# Design review: a minibinder for the HIT domain of NitFhit

The binder covers a patch on the HIT domain of *Drosophila melanogaster* NitFhit, the nitrilase and fragile histidine triad fusion protein, where an exposed strand lies beside the hydrophobic face of a helix.

Target sequence: DRPFATNIVDKRTIFYESEHCFAFTNLRCVVKGHVLVSTKRVTPRLCGLDCAEMADMFTTVCLVQRLLEKIYQTTSATVTVQDGAQAGQTVPHVHFHIMPRRLGDFGH

Starting binder, 65 residues: QKNKFRFVFYDIDDEDYKKAAKAQEKFQKTGDPKEFLKLLEKYKKKHPKRIKFKSKLFKAYLKIQ

Predicted structure:
């Protein structure tokens, strides 16, 4: 299992690891294609990553985005980070949200 | 140098985990995915929700290489 701030990510949900990052999903979110990419090092803020971590993170995010676009048959994705509690970060550990997107999947 | 896809297999028993790890290692060394794909299809019967998604991810990975 991998730490995610004070939480433990169930290793069964992890599908990819790089040198500094891991990608995982919630089984409920698989239908929507919502995937997370987190740093292995427990650190709360995006700007606290070093250069190697930043490069590895965005390489991993891009790879995961391409996989999801292929699986969900689209050419677009939302990639977001909520950096800090006031931005809605509920787990104080750097992680990106990746979701494949289609026209009309945003509600009116 | 290849940037290796690291598929994680924690949702299967220990013996199947060892086989999957070996098959992934073979794919990483040789580029031949056949043994790993065969194991993924086998494991889908045991854990269809978990392995089905990982199988889709690996197949997508092969397509973008």

The binder's N-terminal loop runs along target residues Lys11 to Glu17. Its third helix sets Leu57, Ala60 and Tyr61 against a surface formed by target Phe15, Leu63, Leu67 and Ile71. Every structure and outcome here reflects how a predictive model sees the interface, and none comes from a laboratory measurement. Each mutant is made from, and compared with, the incumbent, the best design so far.

## 1. K4H+Y10Q

With K4H+Y10Q, the modelled interface probably deteriorates. Binder His4 takes over the backbone hydrogen bond to target Glu17 from Arg6, and binder Val8 leaves target Ile14 and Glu17. Binder Gln10 keeps the contact with target Lys11 and adds Arg12. The loop seems to slip along the strand, which may outweigh its new contacts. The starting design stays.

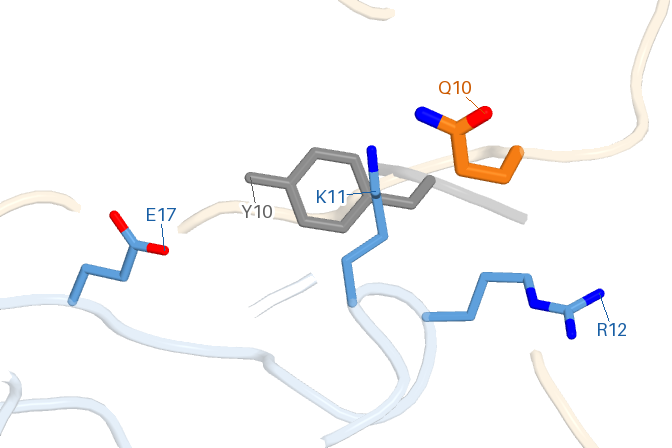
Y10Q near target Lys11, Arg12 and Glu17, with the old side chain gray, the new one orange and target residues blue. Each close-up shows one of several predicted models, with close polar atoms joined by dashes; the discussion ignores those that don't recur across predictions.

## 2. R50K+Y61F

R50K+Y61F is inferior by the score and is dropped. Binder Arg50 lies against target Arg12 and Leu27 despite the nearby like charge, whereas Lys50 finds no lasting partner. Binder Phe61 covers target Leu63 and Leu67 as the tyrosine does. Position 50 is thus the likelier cause, though neither mutation is isolated.

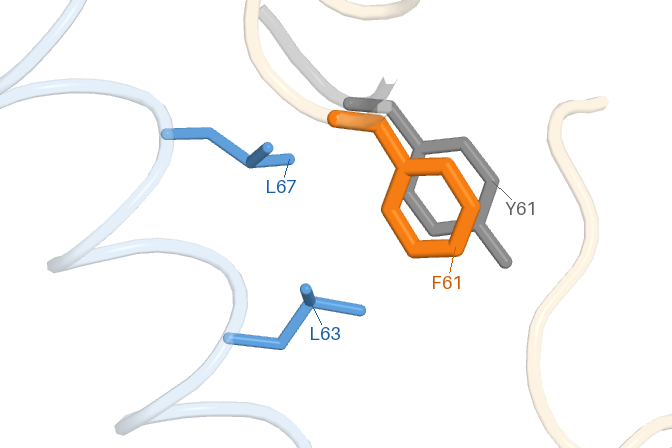
Y61F with target Leu63 and Leu67.

## 3. D11E+L57T+I64D

D11E+L57T+I64D is predicted to be strongly deleterious and is discarded. The binder can no longer be placed reliably, so only the old contacts are informative. Binder Leu57 sits among target Phe15, Leu67 and Ile71, and a smaller, polar threonine plausibly suits them poorly. Changes to the contacts of binder Asp11 with target Arg12, and binder Ile64 with target Arg66, may also contribute.

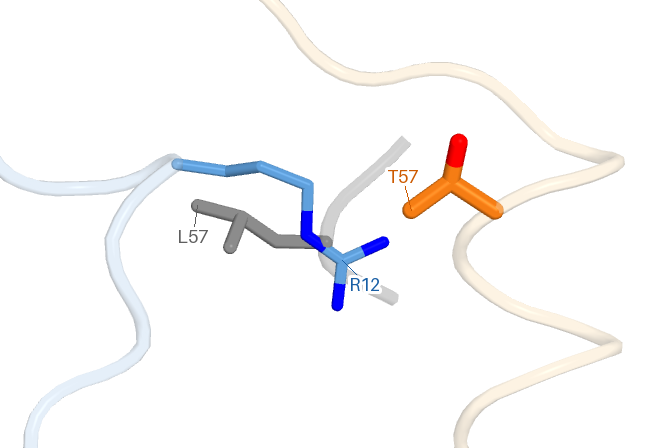
L57T with target Arg12, the old binder laid onto the new pose.

## 4. F5R+D11G

With F5R+D11G, the modelled interface improves, and this mutant becomes the incumbent. Binder Phe5 only rests on target Tyr16. Arg5 forms a salt bridge with target Asp56, hydrogen-bonds to Tyr16 and Thr60, and touches Ser18 and Thr59. A long, cationic hydrogen-bond donor seems to match this polar site. Binder Gly11 largely gives up contact with target Arg12 but may let the loop settle, so the credit cannot be divided.

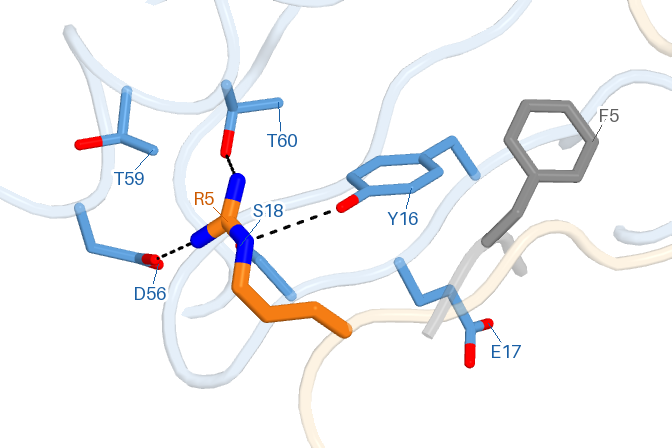
F5R with target Tyr16, Ser18, Asp56, Thr59 and Thr60, the old binder laid onto the new pose.

## 5. V8K+K54I+K63Q

V8K+K54I+K63Q is predicted to be neutral, so the incumbent stands. Binder Lys8 keeps valine's contacts along the strand, including the backbone hydrogen bond to target Phe15, and adds a salt bridge to Glu17. Binder Ile54 loses lysine's hydrogen bonds to the backbone of target Arg12 and Ile14, and binder Gln63 only grazes target Lys70. Gains and losses may cancel.

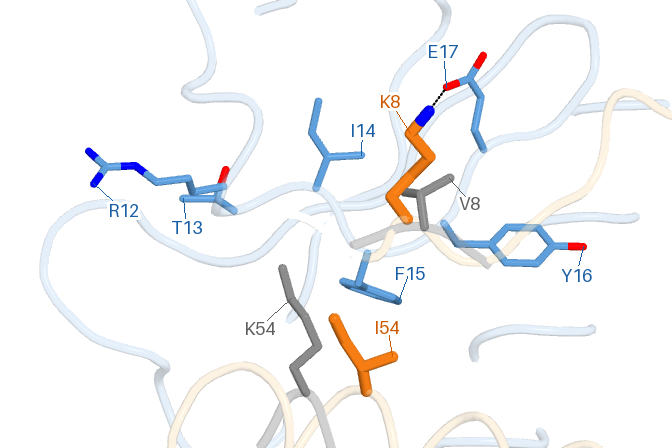
V8K and K54I with the target segment from Arg12 to Glu17.

## 6. R5H+D14E+K54L

R5H+D14E+K54L is about level with the incumbent by the score and is not adopted. Binder His5 loses the arginine's links to target Asp56 and Thr60, binder Leu54 cannot donate lysine's hydrogen bonds, and binder Glu14 has no stable contact. A hydrogen bond appears between binder Asn3 and target Lys40, but the contacts do not explain why the losses cost so little.

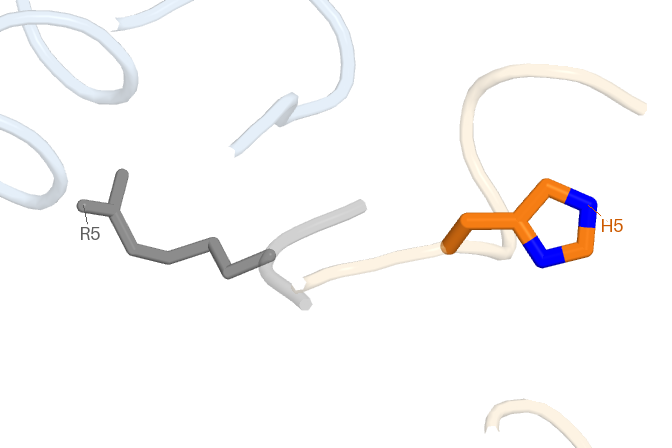
R5H, with the old binder laid onto the new pose and no target residue close enough to draw.

## 7. K54L+Y61F+K63A

K54L+Y61F+K63A is predicted to be beneficial, and all three mutations carry forward. Each actually sheds contacts: binder Leu54 loses the bonds to the target backbone, Ala63 scarcely reaches target Lys70, and Phe61 leaves target Tyr16 while keeping Leu63 and Leu67. Elsewhere, binder Phe7 moves from target Phe15 to Tyr16 and Leu67, and binder Arg50 bonds to the backbone of target Arg12. Removing the hydroxyl at position 61 may suit this hydrophobic cluster, but that effect is not isolated.

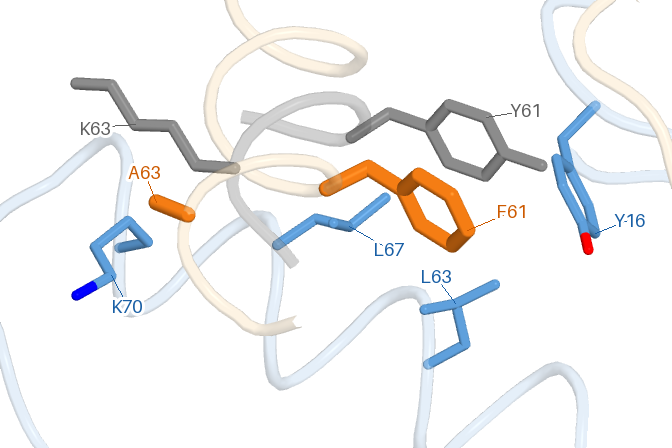
Y61F and K63A with target Tyr16, Leu63, Leu67 and Lys70.

## 8. R50W+L54K+I64W

The modelled interface deteriorates sharply with R50W+L54K+I64W, which is set aside. Binder Trp50 spreads across target Arg12, Thr13 and Thr25 to Leu27 but loses arginine's hydrogen bond to the Arg12 backbone. Binder Lys54 regains its earlier bonds, and Trp64 adds target Leu63. Binder Lys4 trades its backbone bond with target Glu19 for a salt bridge. The bulky rings may fit awkwardly, though the contacts hardly account for so large a decline.

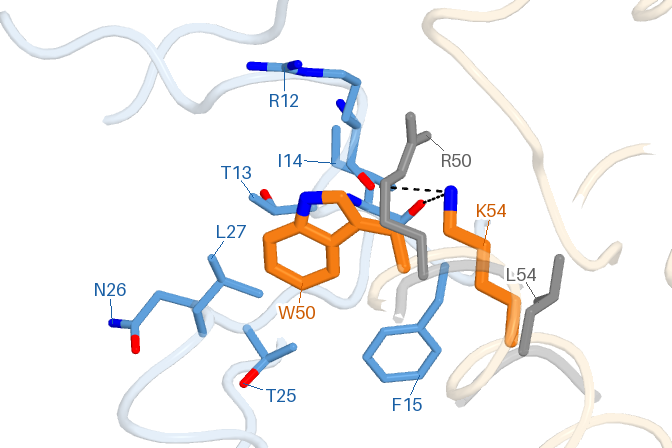
R50W and L54K with target Arg12 to Phe15 and Thr25 to Leu27.

## 9. F7V+Y10N+L57I

By the score, F7V+Y10N+L57I is inferior, and the incumbent remains. Binder Val7 appears too short to bridge target Tyr16 and Leu67 as phenylalanine does. Binder Asn10 bonds to the backbone of target Lys11 but gives up tyrosine's contacts with Ile14 and Glu17. Binder Ile57 keeps leucine's partners, making the loop mutations the likelier cause.

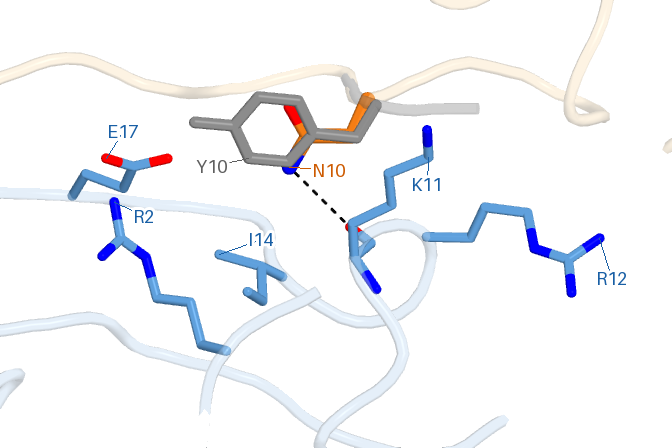
Y10N with target Arg2, Lys11, Arg12, Ile14 and Glu17.

## 10. R5F+G11D+L57F

R5F+G11D+L57F is far inferior by the score and is not kept. Restoring binder Phe5 and Asp11 undoes an earlier gain, removing the bonds from position 5 to target Asp56 and Thr60. Binder Phe57 reaches further than leucine, adding target Val35 and Leu68, yet binder Lys4 and Arg50 lose hydrogen bonds to the target backbone. Extra hydrophobic contact apparently fails to replace these polar links.

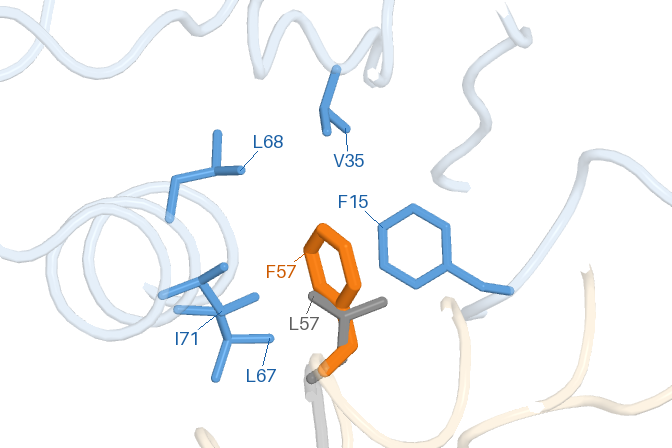
L57F with target Phe15, Val35, Leu67, Leu68 and Ile71.

## 11. K4N+F7L+V8W

Under K4N+F7L+V8W the modelled interface deteriorates greatly, leaving the incumbent in place. Binder Val8 lies along target Ile14 to Glu17, whereas Trp8 touches only Phe15 and loses the backbone bond to it. The binder shifts: Leu7 pairs with the backbone of target Glu17, Asn4 leaves target Glu19, and Arg5 parts from target Asp56. Tryptophan may be too large for the original alignment, though all three mutations could contribute.

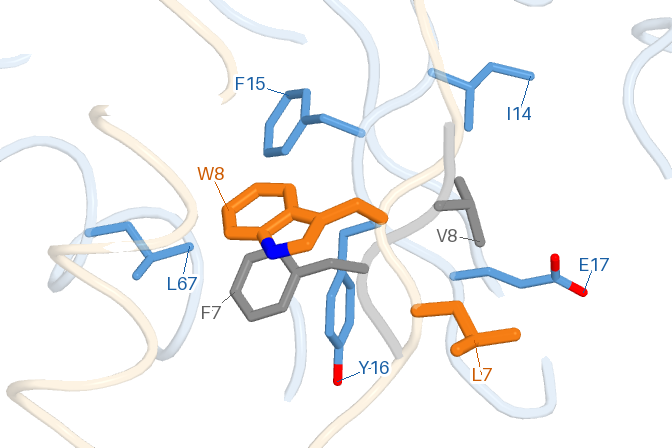
V8W and F7L with target Ile14 to Glu17 and Leu67.

## 12. R5N+V8I+K56Q

R5N+V8I+K56Q is predicted to be highly deleterious and goes no further. Binder Asn5, short and uncharged, bonds to the backbone of target Glu19 instead of reaching Asp56 and Thr60. Binder Ile8 keeps the backbone bond to target Phe15 but covers less of the strand. Binder Gln56 still rests on target Ile71, so the damage probably lies in the loop.

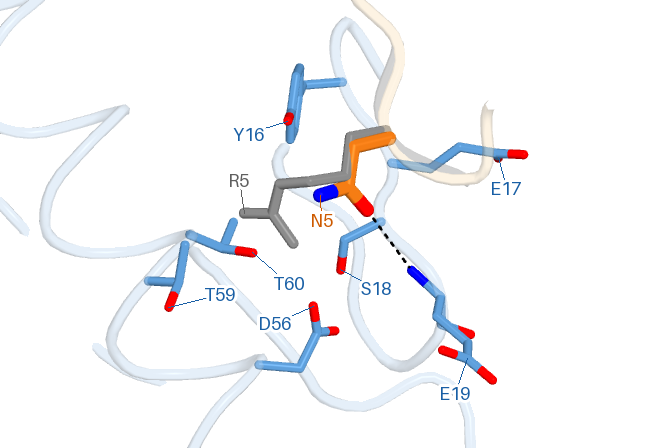
R5N with target Ser18, Glu19, Asp56, Thr59 and Thr60.

## 13. A20L+Q28F+I51L

A20L+Q28F+I51L is superior by the score and becomes the incumbent. Binder positions 20 and 28, in the first helix, and 51, in the third, make no sustained target contact before or after. Elsewhere, binder Arg50 gains a hydrogen bond to the backbone of target Ile14, and binder Ala60 and Ala63 settle against target Ile71 and Lys70, respectively. The effect is presumably indirect, perhaps through the binder's own packing.

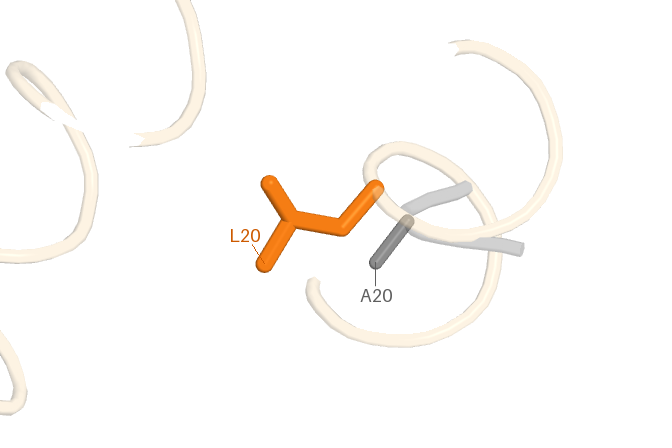
A20L, with no target residue close enough to draw.

## 14. R5F+G11D+A63E

With R5F+G11D+A63E, the modelled interface deteriorates, and the incumbent holds. Binder Phe5 lies against target Tyr16, Ser18 and Leu63 but cannot make arginine's bonds to Asp56 and Thr60. Binder Asp11 gains a salt bridge to target Arg12, which seems insufficient compensation. Binder Glu63 only brushes target Lys70 despite their opposite charges.

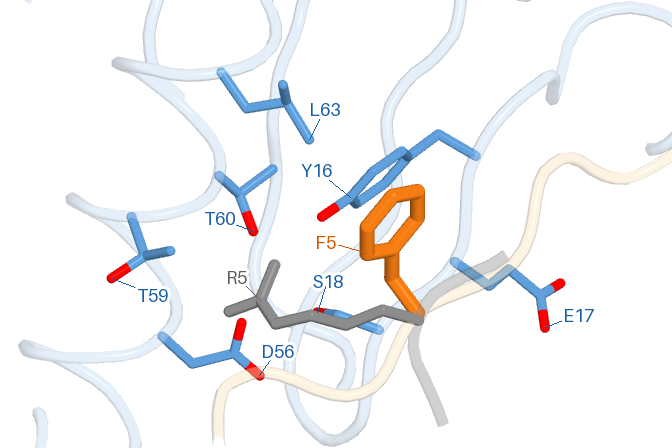
R5F with target Tyr16, Ser18, Asp56, Thr60 and Leu63.

## 15. R5Y+I64D

R5Y+I64D is predicted to be deleterious and is dropped. Binder Tyr5 rests on target Tyr16 and Ser18, its hydroxyl replacing neither of arginine's polar links. Binder Asp64 exchanges a backbone hydrogen bond to target Arg66 for a salt bridge. Again, a new charge pair elsewhere does not appear to offset what is lost.

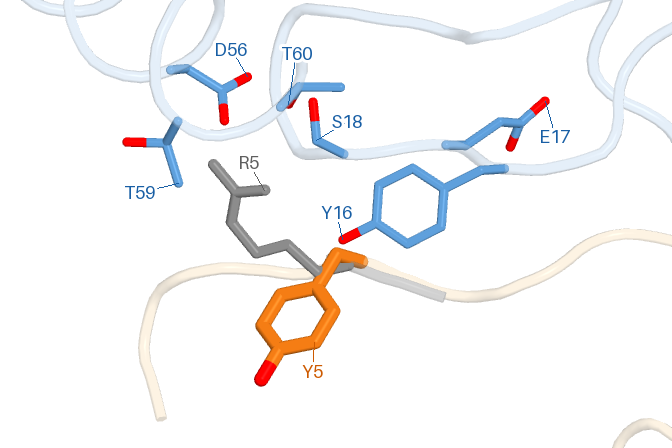
R5Y with target Tyr16, Ser18, Asp56 and Thr60.

## 16. R5M+F53M

By the score, R5M+F53M is far inferior to the incumbent, which stays. Binder Met5 retains only target Ser18, suggesting that length without a charged tip is not enough. Binder Met53 touches target Val30 rather than Phe15 and Thr25, where the aromatic ring sits. Weakening the loop and helix contacts together may explain the size of the decline.

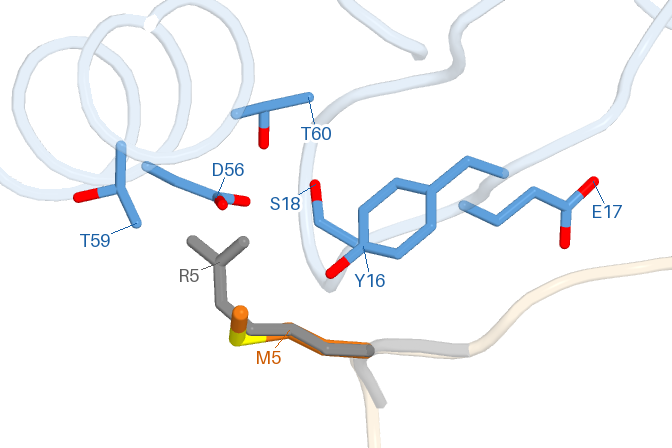
R5M with target Ser18, Asp56, Thr59 and Thr60.

## 17. K2R+K4P+R5H

The modelled interface deteriorates with K2R+K4P+R5H, and nothing carries forward. Binder position 2 stays clear of the target, and Pro4 loses lysine's contact with target Glu19. Binder His5 hydrogen-bonds to target Tyr16 and touches Leu63 instead of engaging Asp56 and Thr60. Binder Asn3 picks up target Asp56, but binder Arg6 loses its salt bridge to target Glu17, so the loop seems less well anchored overall.

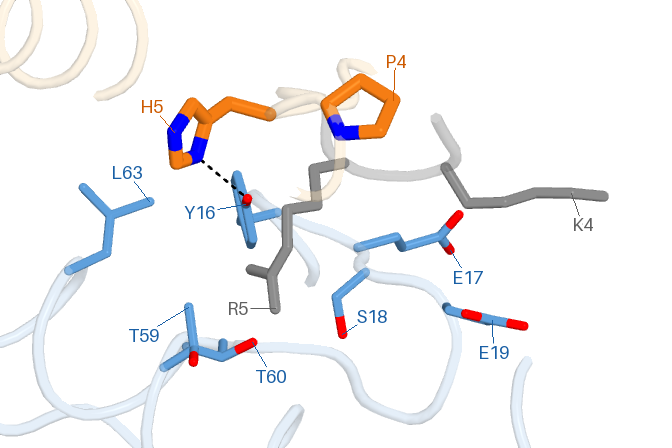
R5H and K4P with target Tyr16 to Glu19, Thr59, Thr60 and Leu63.

## 18. F7Y+A60Y+A63Q

F7Y+A60Y+A63Q is predicted to be severely deleterious and is discarded. The binder's placement becomes too uncertain to read new contacts. In the incumbent, binder Ala60 fits against target Leu67, Lys70 and Ile71, where tyrosine may lack room. Binder Tyr7 would bring a hydroxyl near target Leu67, and Gln63 would add bulk beside target Lys70. No single cause is established.

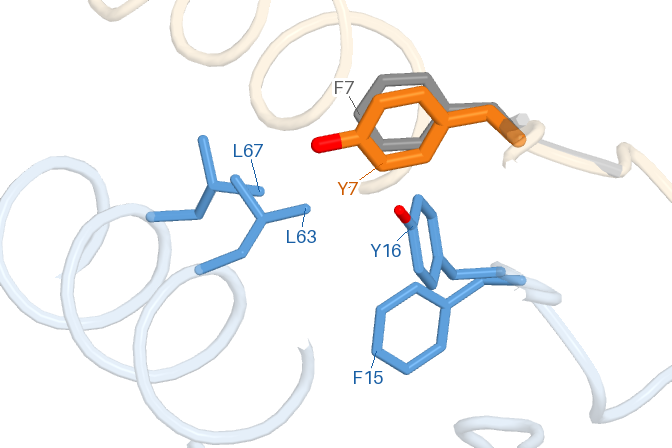
F7Y with target Phe15, Tyr16, Leu63 and Leu67.

## The resulting design

Mutant 13 is the best overall. It carries F5R+D11G+A20L+Q28F+I51L+K54L+Y61F+K63A and is far superior to the start by the score, with a confidently predicted interface.

Final sequence: QKNKRRFVFYGIDDEDYKKLAKAQEKFFKTGDPKEFLKLLEKYKKKHPKRLKFLSKLFKAFLAIQ

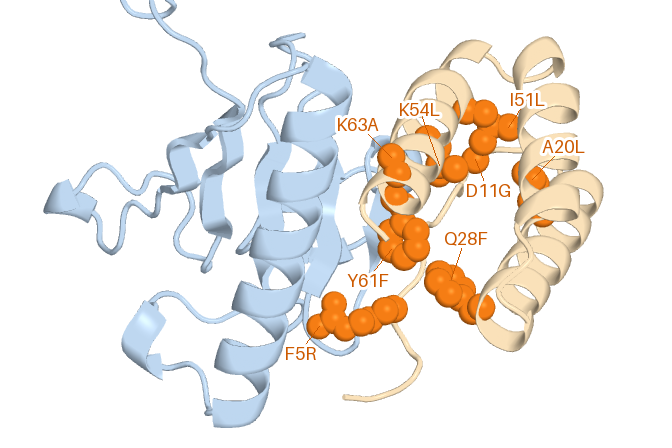
The whole final complex, with the target pale blue, the binder pale orange and side chains that differ from the start as orange spheres.

## What this target wants

Along the target strand, the predictions favor a loop held by backbone hydrogen bonds, from binder Arg6 to target Glu17 and from binder Val8 to target Phe15. They favor arginine at binder position 5, reaching target Asp56 and Thr60. Every mutant replacing it fares worse except one neutral histidine mutant, although all carry other mutations. Binder Phe7 and Tyr10 supply aromatic contacts, and position 8 appears to accept lysine as well as valine.

In the third helix, the predictions favor binder Arg50 bonding to the target backbone, followed by a hydrophobic face of Phe53, Leu57, a small Ala60 and Phe61 over target Phe15, Leu63, Leu67 and Ile71. Binder Ile64 rests on target Arg66. Lysines at binder positions 54 and 63 appear dispensable, and hydrophobic changes away from the interface can help.

The predictions disfavor mutants with bulky rings at binder positions 8, 50, 57, 60 or 64, a polar residue at 57, aspartate at 64, or no aromatic ring at 7 or 53, though each warning rests on combined mutations. Added contacts are not expected to help much if they come at the cost of the loop's alignment and polar anchors.